# Tuning a minibinder against the kinase RdoA

The starting design is a 69-residue helical minibinder. Its target is the Ser/Thr protein kinase RdoA (MazF antagonist) from an unclassified Paenibacillus, possibly just one domain of it. Nothing here was made or tested: all structures and binding effects are computed.

Target: MDRLLDECQYSWYAEDIAIQLYYLLYVFGEDSKSERKVQYELFIKHFEQGYTEDGRHMPEGWKDQLGLFLRLREIIVFVGMHQSWDLSQPDDWTRDFLRDSRMRITKGVSLIDEF

Starting design: SRKERIRRRMRAQPPGAAAFARRGRMTRTIALSARAGLLILRRELGDDLTDEDVQVFLDSFLYFTRVFR

The predicted pose of the binder on its target:
């Protein structure tokens, strides 16, 4: 039983999706919070359509798990920026990104909970 | 313009940290995510979409996934 669940659940449907979604929201959804919502909904629509086109169903609770892994991914990126970037003179985007990221981390919410 | 911002973000090194590798046979999930991203790219760039845009997107998407996992 656990091996079947591992094959269905191993990192593929939550963490891998969250890593990729985090990138896509940066590329397509950076202009505003309302645009981020649009891009999230487009991604979900296209992913779900592809996943289910051969008769499969999305796993129960997959969206909730996505939120959790987006929170983890944000912490990883936040720490990495502080470890690897020179933040003494950040540009406006970097300053705003880190401010917003810190607030989400502190509140325990993900990028997709601010919709 | 928005198209210029999208093209710039595709080419930028994304912010990140060392990612822990998550391993498995998840090529379907990665492929479906890439397909979703390409569909969004096509909607955003429309008739202006070039073969280079697609190549840059896929290279950057796969690089981000591999480097920051």
């Amino acid at each position: 039983m656990d091996r079947l669940l591992d094959e269905c659940q191993y990192s593929w449907y939550a963490e891998d999706i969250a890593i990729q979604l985090y990138y896509l929201l940066y590329v397509f959804g950076e202009d505003s919070k309302s645009e981020r919502k649009v891009q999230y909904e487009l991604f979900i629509k296209h992913f779900e359509q592809g996943y289910t086109e051969d008769g499969r169903h999305m796993p129960e609770g997959w969206k909730d798990q996505l939120g959790l892994f987006l929170r983890l991914r944000e912490i990883i990126v936040f720490v990495g920026m502080h470890q690897s970037w020179d933040l003494s003179q950040p540009d406006d985007w970097t300053r705003d990104f880190l401010r917003d990221s810190r607030m989400r981390i502190t509140k325990g919410v993900s990028l997709i909970d601010e919709f | 313009s928005r198209k210029e911002r999208i093209r710039r973000r595709m080419r930028a090194q994304p912010p990140g940290a060392a990612a822990f590798a998550r391993r498995g046979r998840m090529t379907r999930t990665i492929a479906l995510s890439a397909r979703a991203g390409l569909l969004i790219l096509r909607r955003e760039l429309g008739d202006d979409l070039t073969d280079e845009d697609v190549q840059v997107f896929l290279d950057s998407f796969l690089y981000f996934t591999r480097v920051f996992r």

The binder's third and fourth helices lie against a helical target surface that includes Q20, Y23, F28, F43 and H46. Its first helix meets the target around V27 and F28, offering arginines to nearby acidic residues. Each variant is made from the best design so far and compared with it.

## The third helix and the C-terminal end

The first variant is L39→A + F64→M + F68→Y. Binder L39 packs on target H46, binder F64 rests on target Y23, and binder F68 grazes target I19 and R73. This variant is predicted to leave the binder far less able to bind. No reliable pose emerges. Lost packing is a plausible cause, but no single substitution can be blamed.

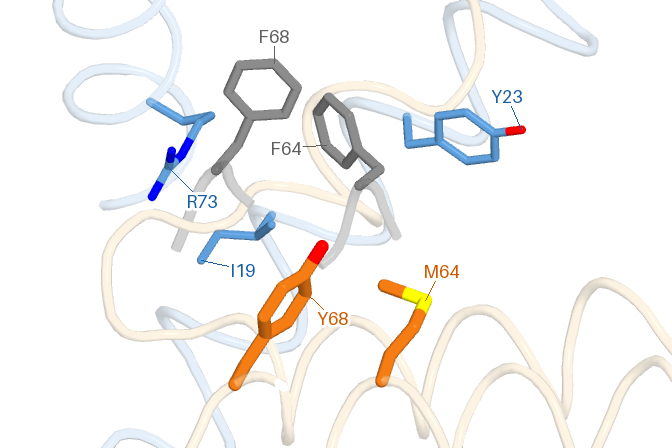
F68→Y and F64→M on the earlier pose near target I19, Y23 and R73, with old side chains gray, new ones orange and target residues blue. These views use one predicted model apiece and draw its polar contacts as dashes; the discussion ignores those that don't recur across predictions.

A36→V enlarges a binder residue that sits against target F43 and H46. With it, the binder is expected to bind much less tightly. The complex cannot be modelled with confidence, suggesting that a branched side chain does not fit where the helices come so close.

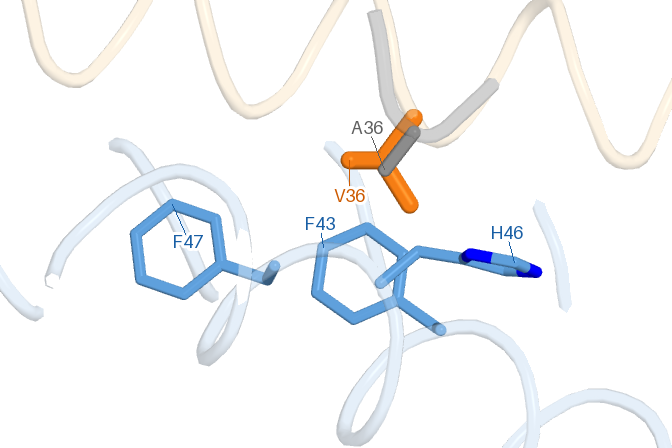
A36→V beside target F43, H46 and F47.

E44→Q neutralizes a binder glutamate that packs on target F28, hydrogen bonds to Q39 and lies near the like-charged E35. The variant shows poorer predicted binding. Glutamine keeps the F28 contact but loses the hydrogen bond, which may matter more than relief from repulsion.

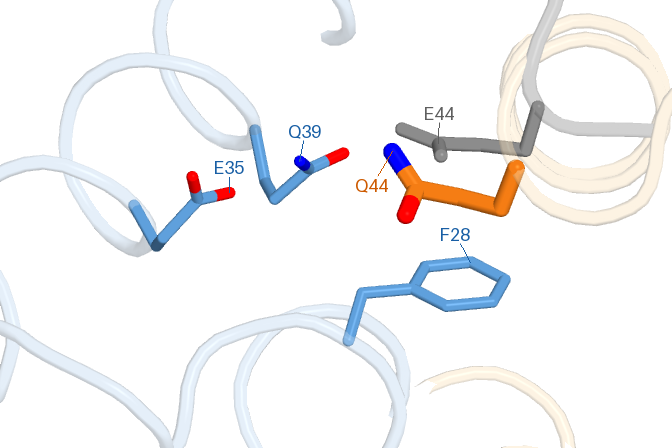
E44→Q with target F28, E35 and Q39.

R69→Y replaces the binder's last residue, which forms a salt bridge with target D16. Should it be adopted, the target is predicted to be held more tightly, so it is carried forward. The tyrosine has no persistent target contact in this model, and the contacts do not explain the gain.

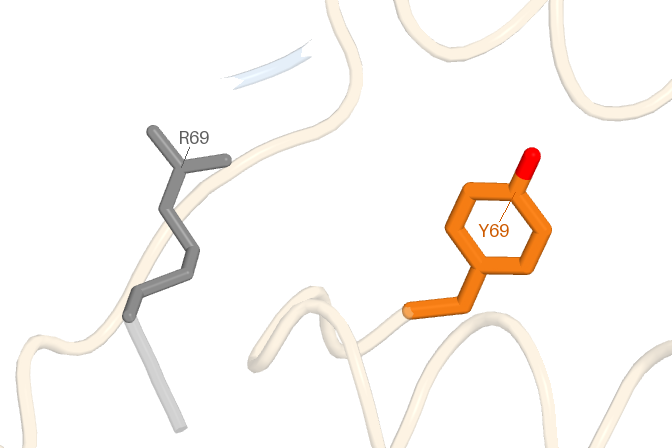
R69→Y, with the old binder laid onto the new pose and no target residue close enough to draw.

E44→F puts an aromatic ring in place of the binder glutamate that touches target F28 and Q39. Against the best design so far, it is predicted to make a much poorer binder. The ring packs on both residues but cannot hydrogen bond to Q39. Both replacements at this position lose that bond, which points to its value.

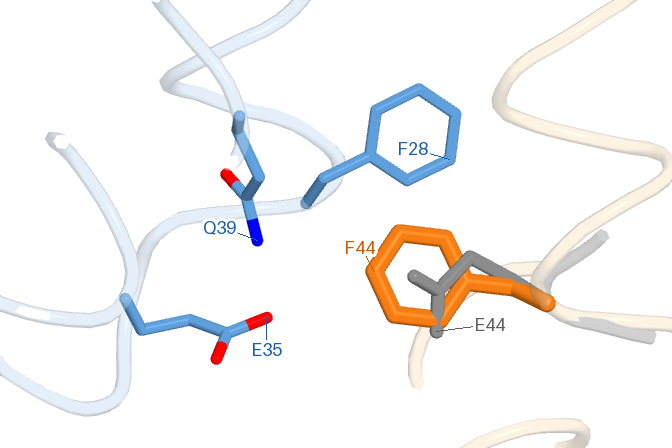
E44→F with target F28, E35 and Q39.

I30→E adds a charge where the binder only brushes target D16 and Q20. This variant is predicted to bind better, and it is kept. The glutamate itself hardly reaches Q20, but elsewhere binder R9 and A12 now pack on target W93, and binder P14 on target W85. The benefit may therefore be indirect, through how the binder settles.

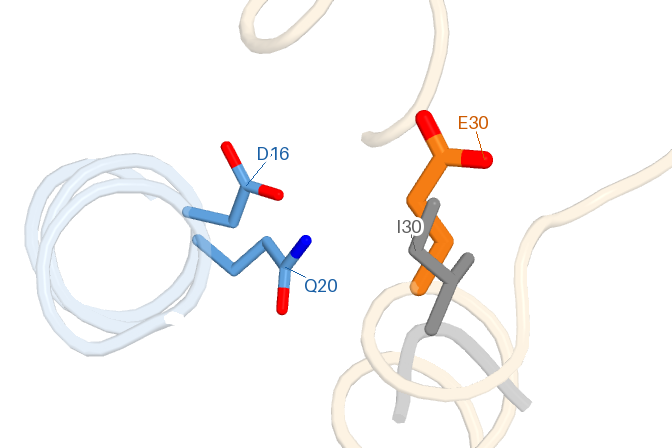
I30→E near target D16 and Q20.

I40→T puts a smaller, polar side chain where the binder packs on target F28, L42 and F43. With it, binding is expected to be far weaker. No dependable pose is found, probably because threonine underfills this hydrophobic patch and brings a hydroxyl into it.

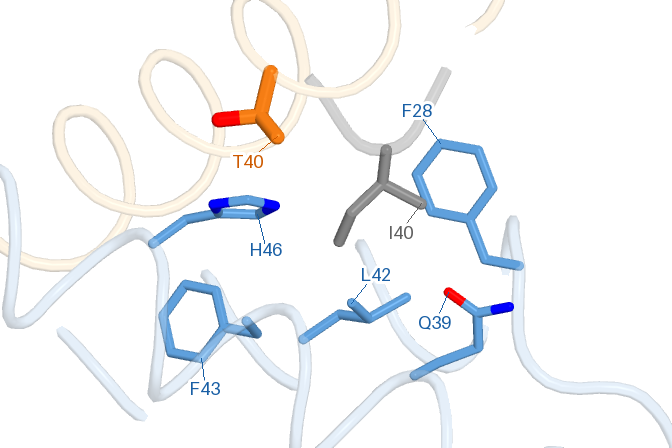
I40→T on the earlier pose, among target F28, Q39, L42, F43 and H46.

F68→V shrinks a binder residue that by now packs on target V77, G80, M81 and W85, while its backbone hydrogen bonds to R73. The variant shows much poorer predicted binding. Valine holds no lasting contact, the pose moves, and binder I40 loses target F43. The ring seems to anchor this end of the helix.

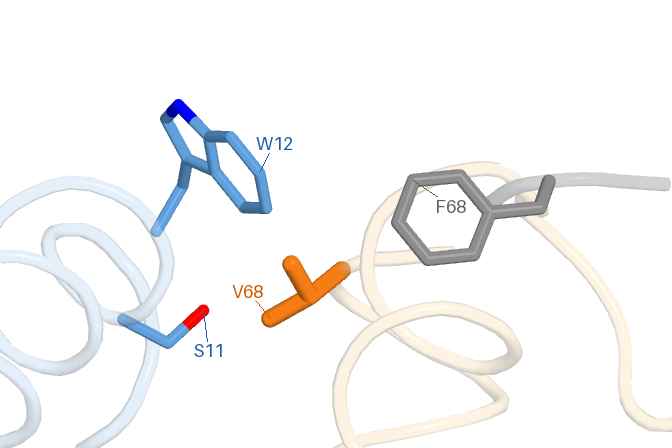
F68→V, with the old binder laid onto the new pose and target S11 and W12 drawn.

## The first helix and the central interface

R5→N alters a binder arginine that now only skims target E30. Should it be adopted, the modelled hold on the target becomes far weaker. There is no trustworthy pose. So faint a contact does not explain this, although longer-range attraction to the acidic surface may contribute.

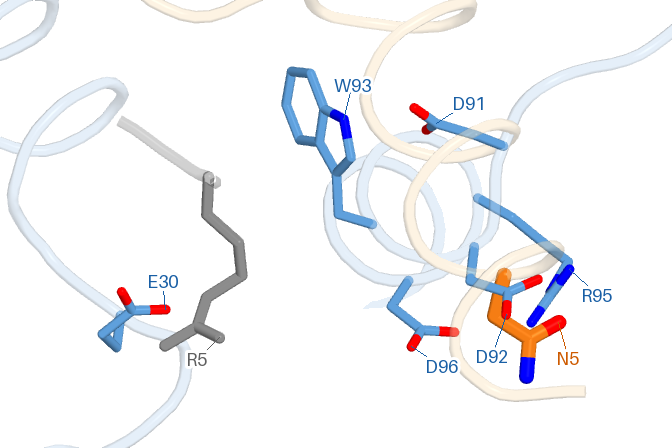
R5→N on the earlier pose, near target E30, D91, D92, W93, R95 and D96.

Next comes P15→A + I40→M + T65→V. Binder P15 has no regular target contact at this stage, I40 packs on target F28, L42 and F43, and T65 on target I19 and Q20. The combination is predicted to make a better binder and becomes the best design so far.

Binder A15 stays clear of the target. M40 keeps target F28 and F43, gives up L42 and reaches L24 and Q39, while V65 keeps the threonine's partners. Binder F64 also gains target I19, and binder Y69 gains target D16 and R73. Flexible methionine may fill its patch better, and valine may suit I19, but the credit cannot be divided among the three substitutions.

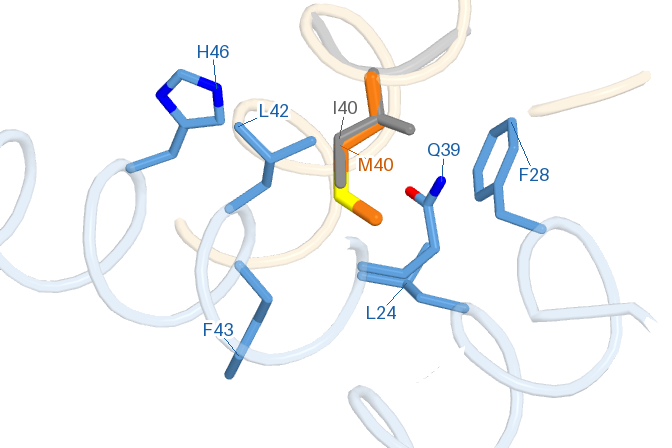
I40→M among target L24, F28, Q39, L42, F43 and H46.

F64→Y adds a hydroxyl to a binder ring now surrounded by target I19, Y22, Y23, Y26 and V77. This variant is predicted to be far less able to bind. It yields no convincing pose, so the pocket probably lacks room or a partner for the hydroxyl.

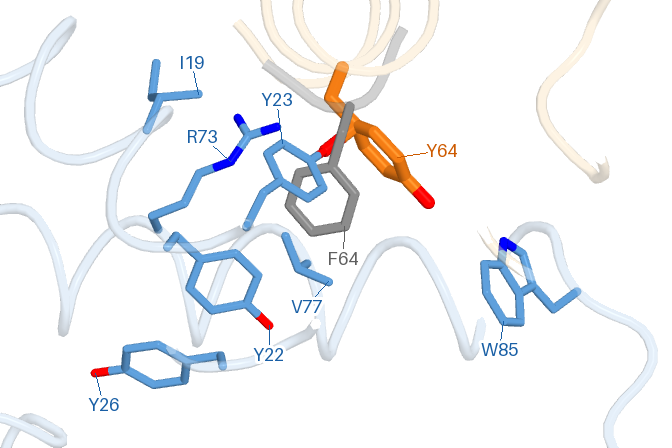
F64→Y among target I19, Y22, Y23, Y26, R73, V77 and W85.

I6→S changes a first-helix binder residue that leans on target F28. With it, the binder is expected to bind much less tightly. The pose becomes uncertain, likely because small, polar serine cannot cover the aromatic ring as isoleucine does.

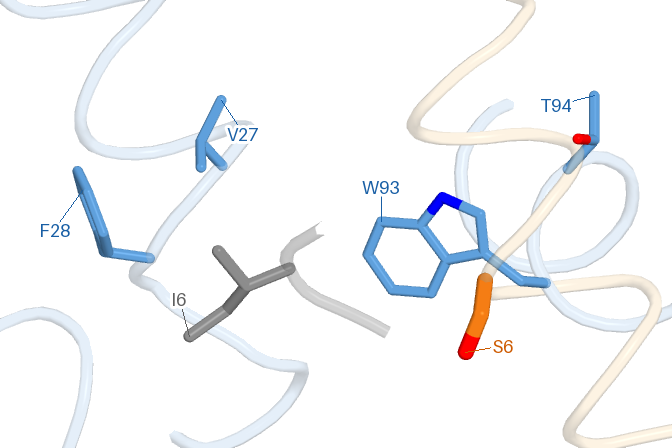
I6→S on the earlier pose, near target V27, F28, W93 and T94.

In R9→A + E30→K + V65→I, binder R9 starts out packed on target Y26, V27 and W93, hydrogen bonded to the V27 backbone and salt bridged to target E30. The binder's own E30 just touches target Q20, and its V65 packs on target I19 and Q20. The variant shows far poorer predicted binding.

Binder A9 retains only target V27, K30 packs on target D16, and I65 has no stable contact. Hydrogen bonds to target Q20 and Y23 also disappear. Stripping the arginine's network looks costly, but that substitution is not tried alone.

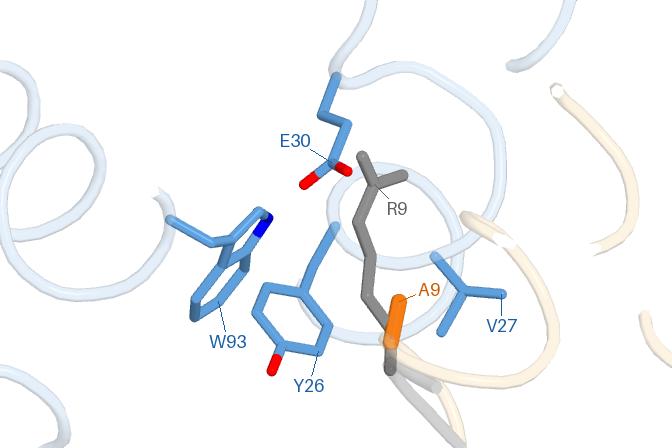
R9→A with target Y26, V27, E30 and W93.

## The fourth helix and its neighbors

F61→R places a charge where a binder ring packs on target Q20 and Y23. Should it be adopted, the target is expected to be held much more weakly. Arginine keeps both contacts and hydrogen bonds to Q20, but binder T29 loses its own bond to Q20, and binder R2 loses target E35. Despite some new contacts elsewhere, burying a charge here may cost more than it returns.

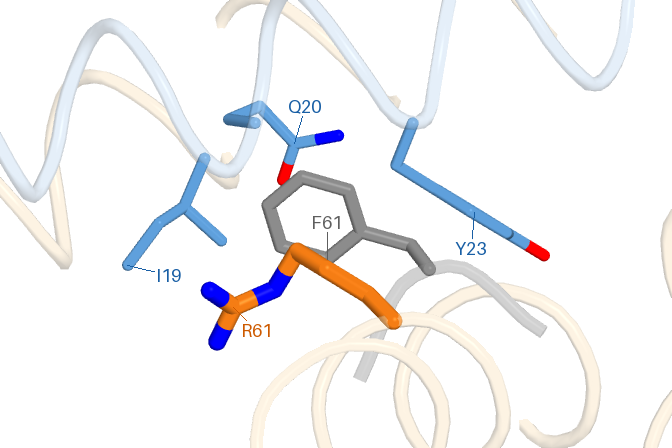
F61→R with target I19, Q20 and Y23.

Y69→D revisits the binder's last residue, which now packs on and hydrogen bonds to target D16, with a backbone bond to R73. Predicted binding is about unchanged, and tyrosine stays. Aspartate trades those contacts for a salt bridge with target R73, suggesting that this end can engage the target in more than one way.

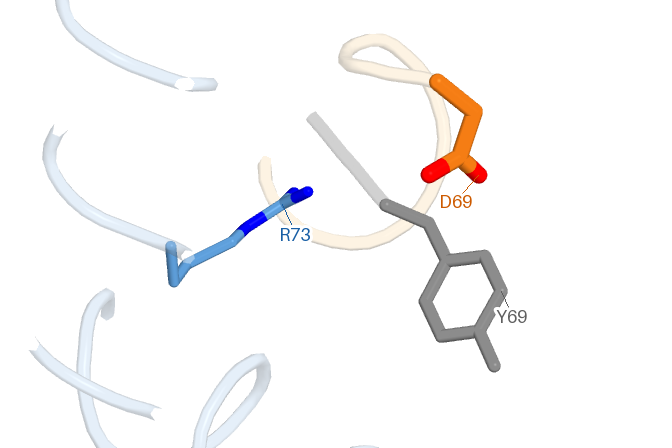
Y69→D beside target R73, with the old binder laid onto the new pose.

In T29→S + F64→Y + V65→L, binder T29 packs on target Y13 and I17 and hydrogen bonds to Q20. Binder F64 occupies the pocket around target Y23, and V65 meets target I19 and Q20. This variant is expected to bind far less well, and it gives no reliable pose. F64→Y alone had a similar effect, so little can be concluded about the other two substitutions.

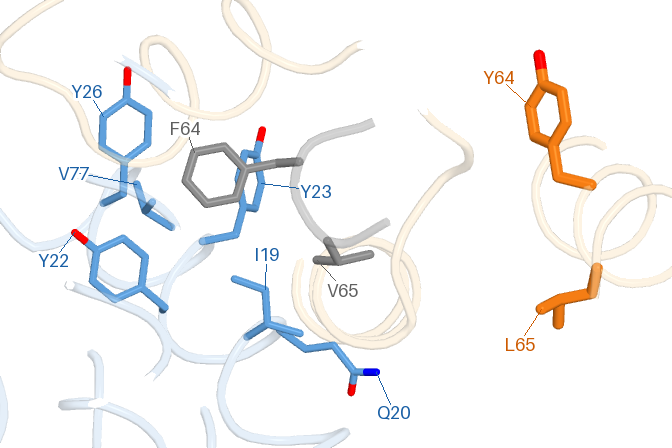
F64→Y and V65→L on the earlier pose, with target I19, Q20, Y22, Y23, Y26 and V77.

## What this target wants from a binder

The best design overall carries P15→A + I30→E + I40→M + T65→V + R69→Y. It is predicted to bind far better than the start, with a confidently modelled interface.

Final design: SRKERIRRRMRAQPAGAAAFARRGRMTRTEALSARAGLLMLRRELGDDLTDEDVQVFLDSFLYFVRVFY

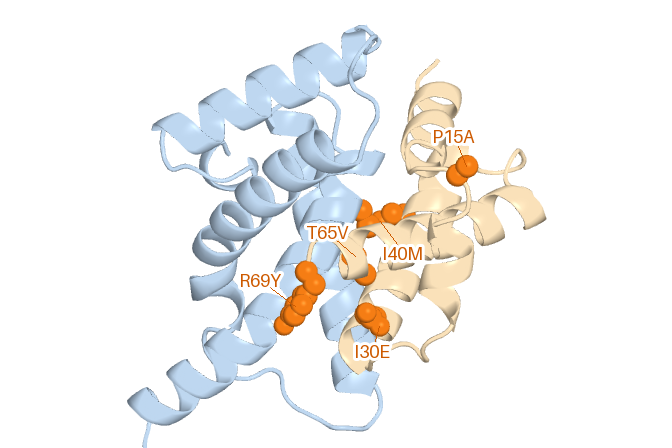
The final complex, with the target pale blue, the binder pale orange and side chains that differ from the start as orange spheres.

The predictions favor a hydrophobic core with closely matched shapes. On the binder's fourth helix, that means phenylalanine at 61 against target Q20 and Y23, at 64 in the pocket lined by I19 and Y22, and at 68 against V77 and W85. The third helix does best with a small residue at 36, facing target F43 and H46, and a sizeable nonpolar one at 40. Isoleucine at binder position 6 covers target F28.

Around that core, the models favor binder E44 bonded to target Q39, arginine at binder position 5 and probably at 9, and glutamate over isoleucine at 30. Binder position 69 accepts tyrosine or aspartate. The changes to avoid are extra bulk at 36, small polar residues at 6 or 40, a positive charge at 61, a hydroxyl on the ring at 64, and loss of the ring at 68.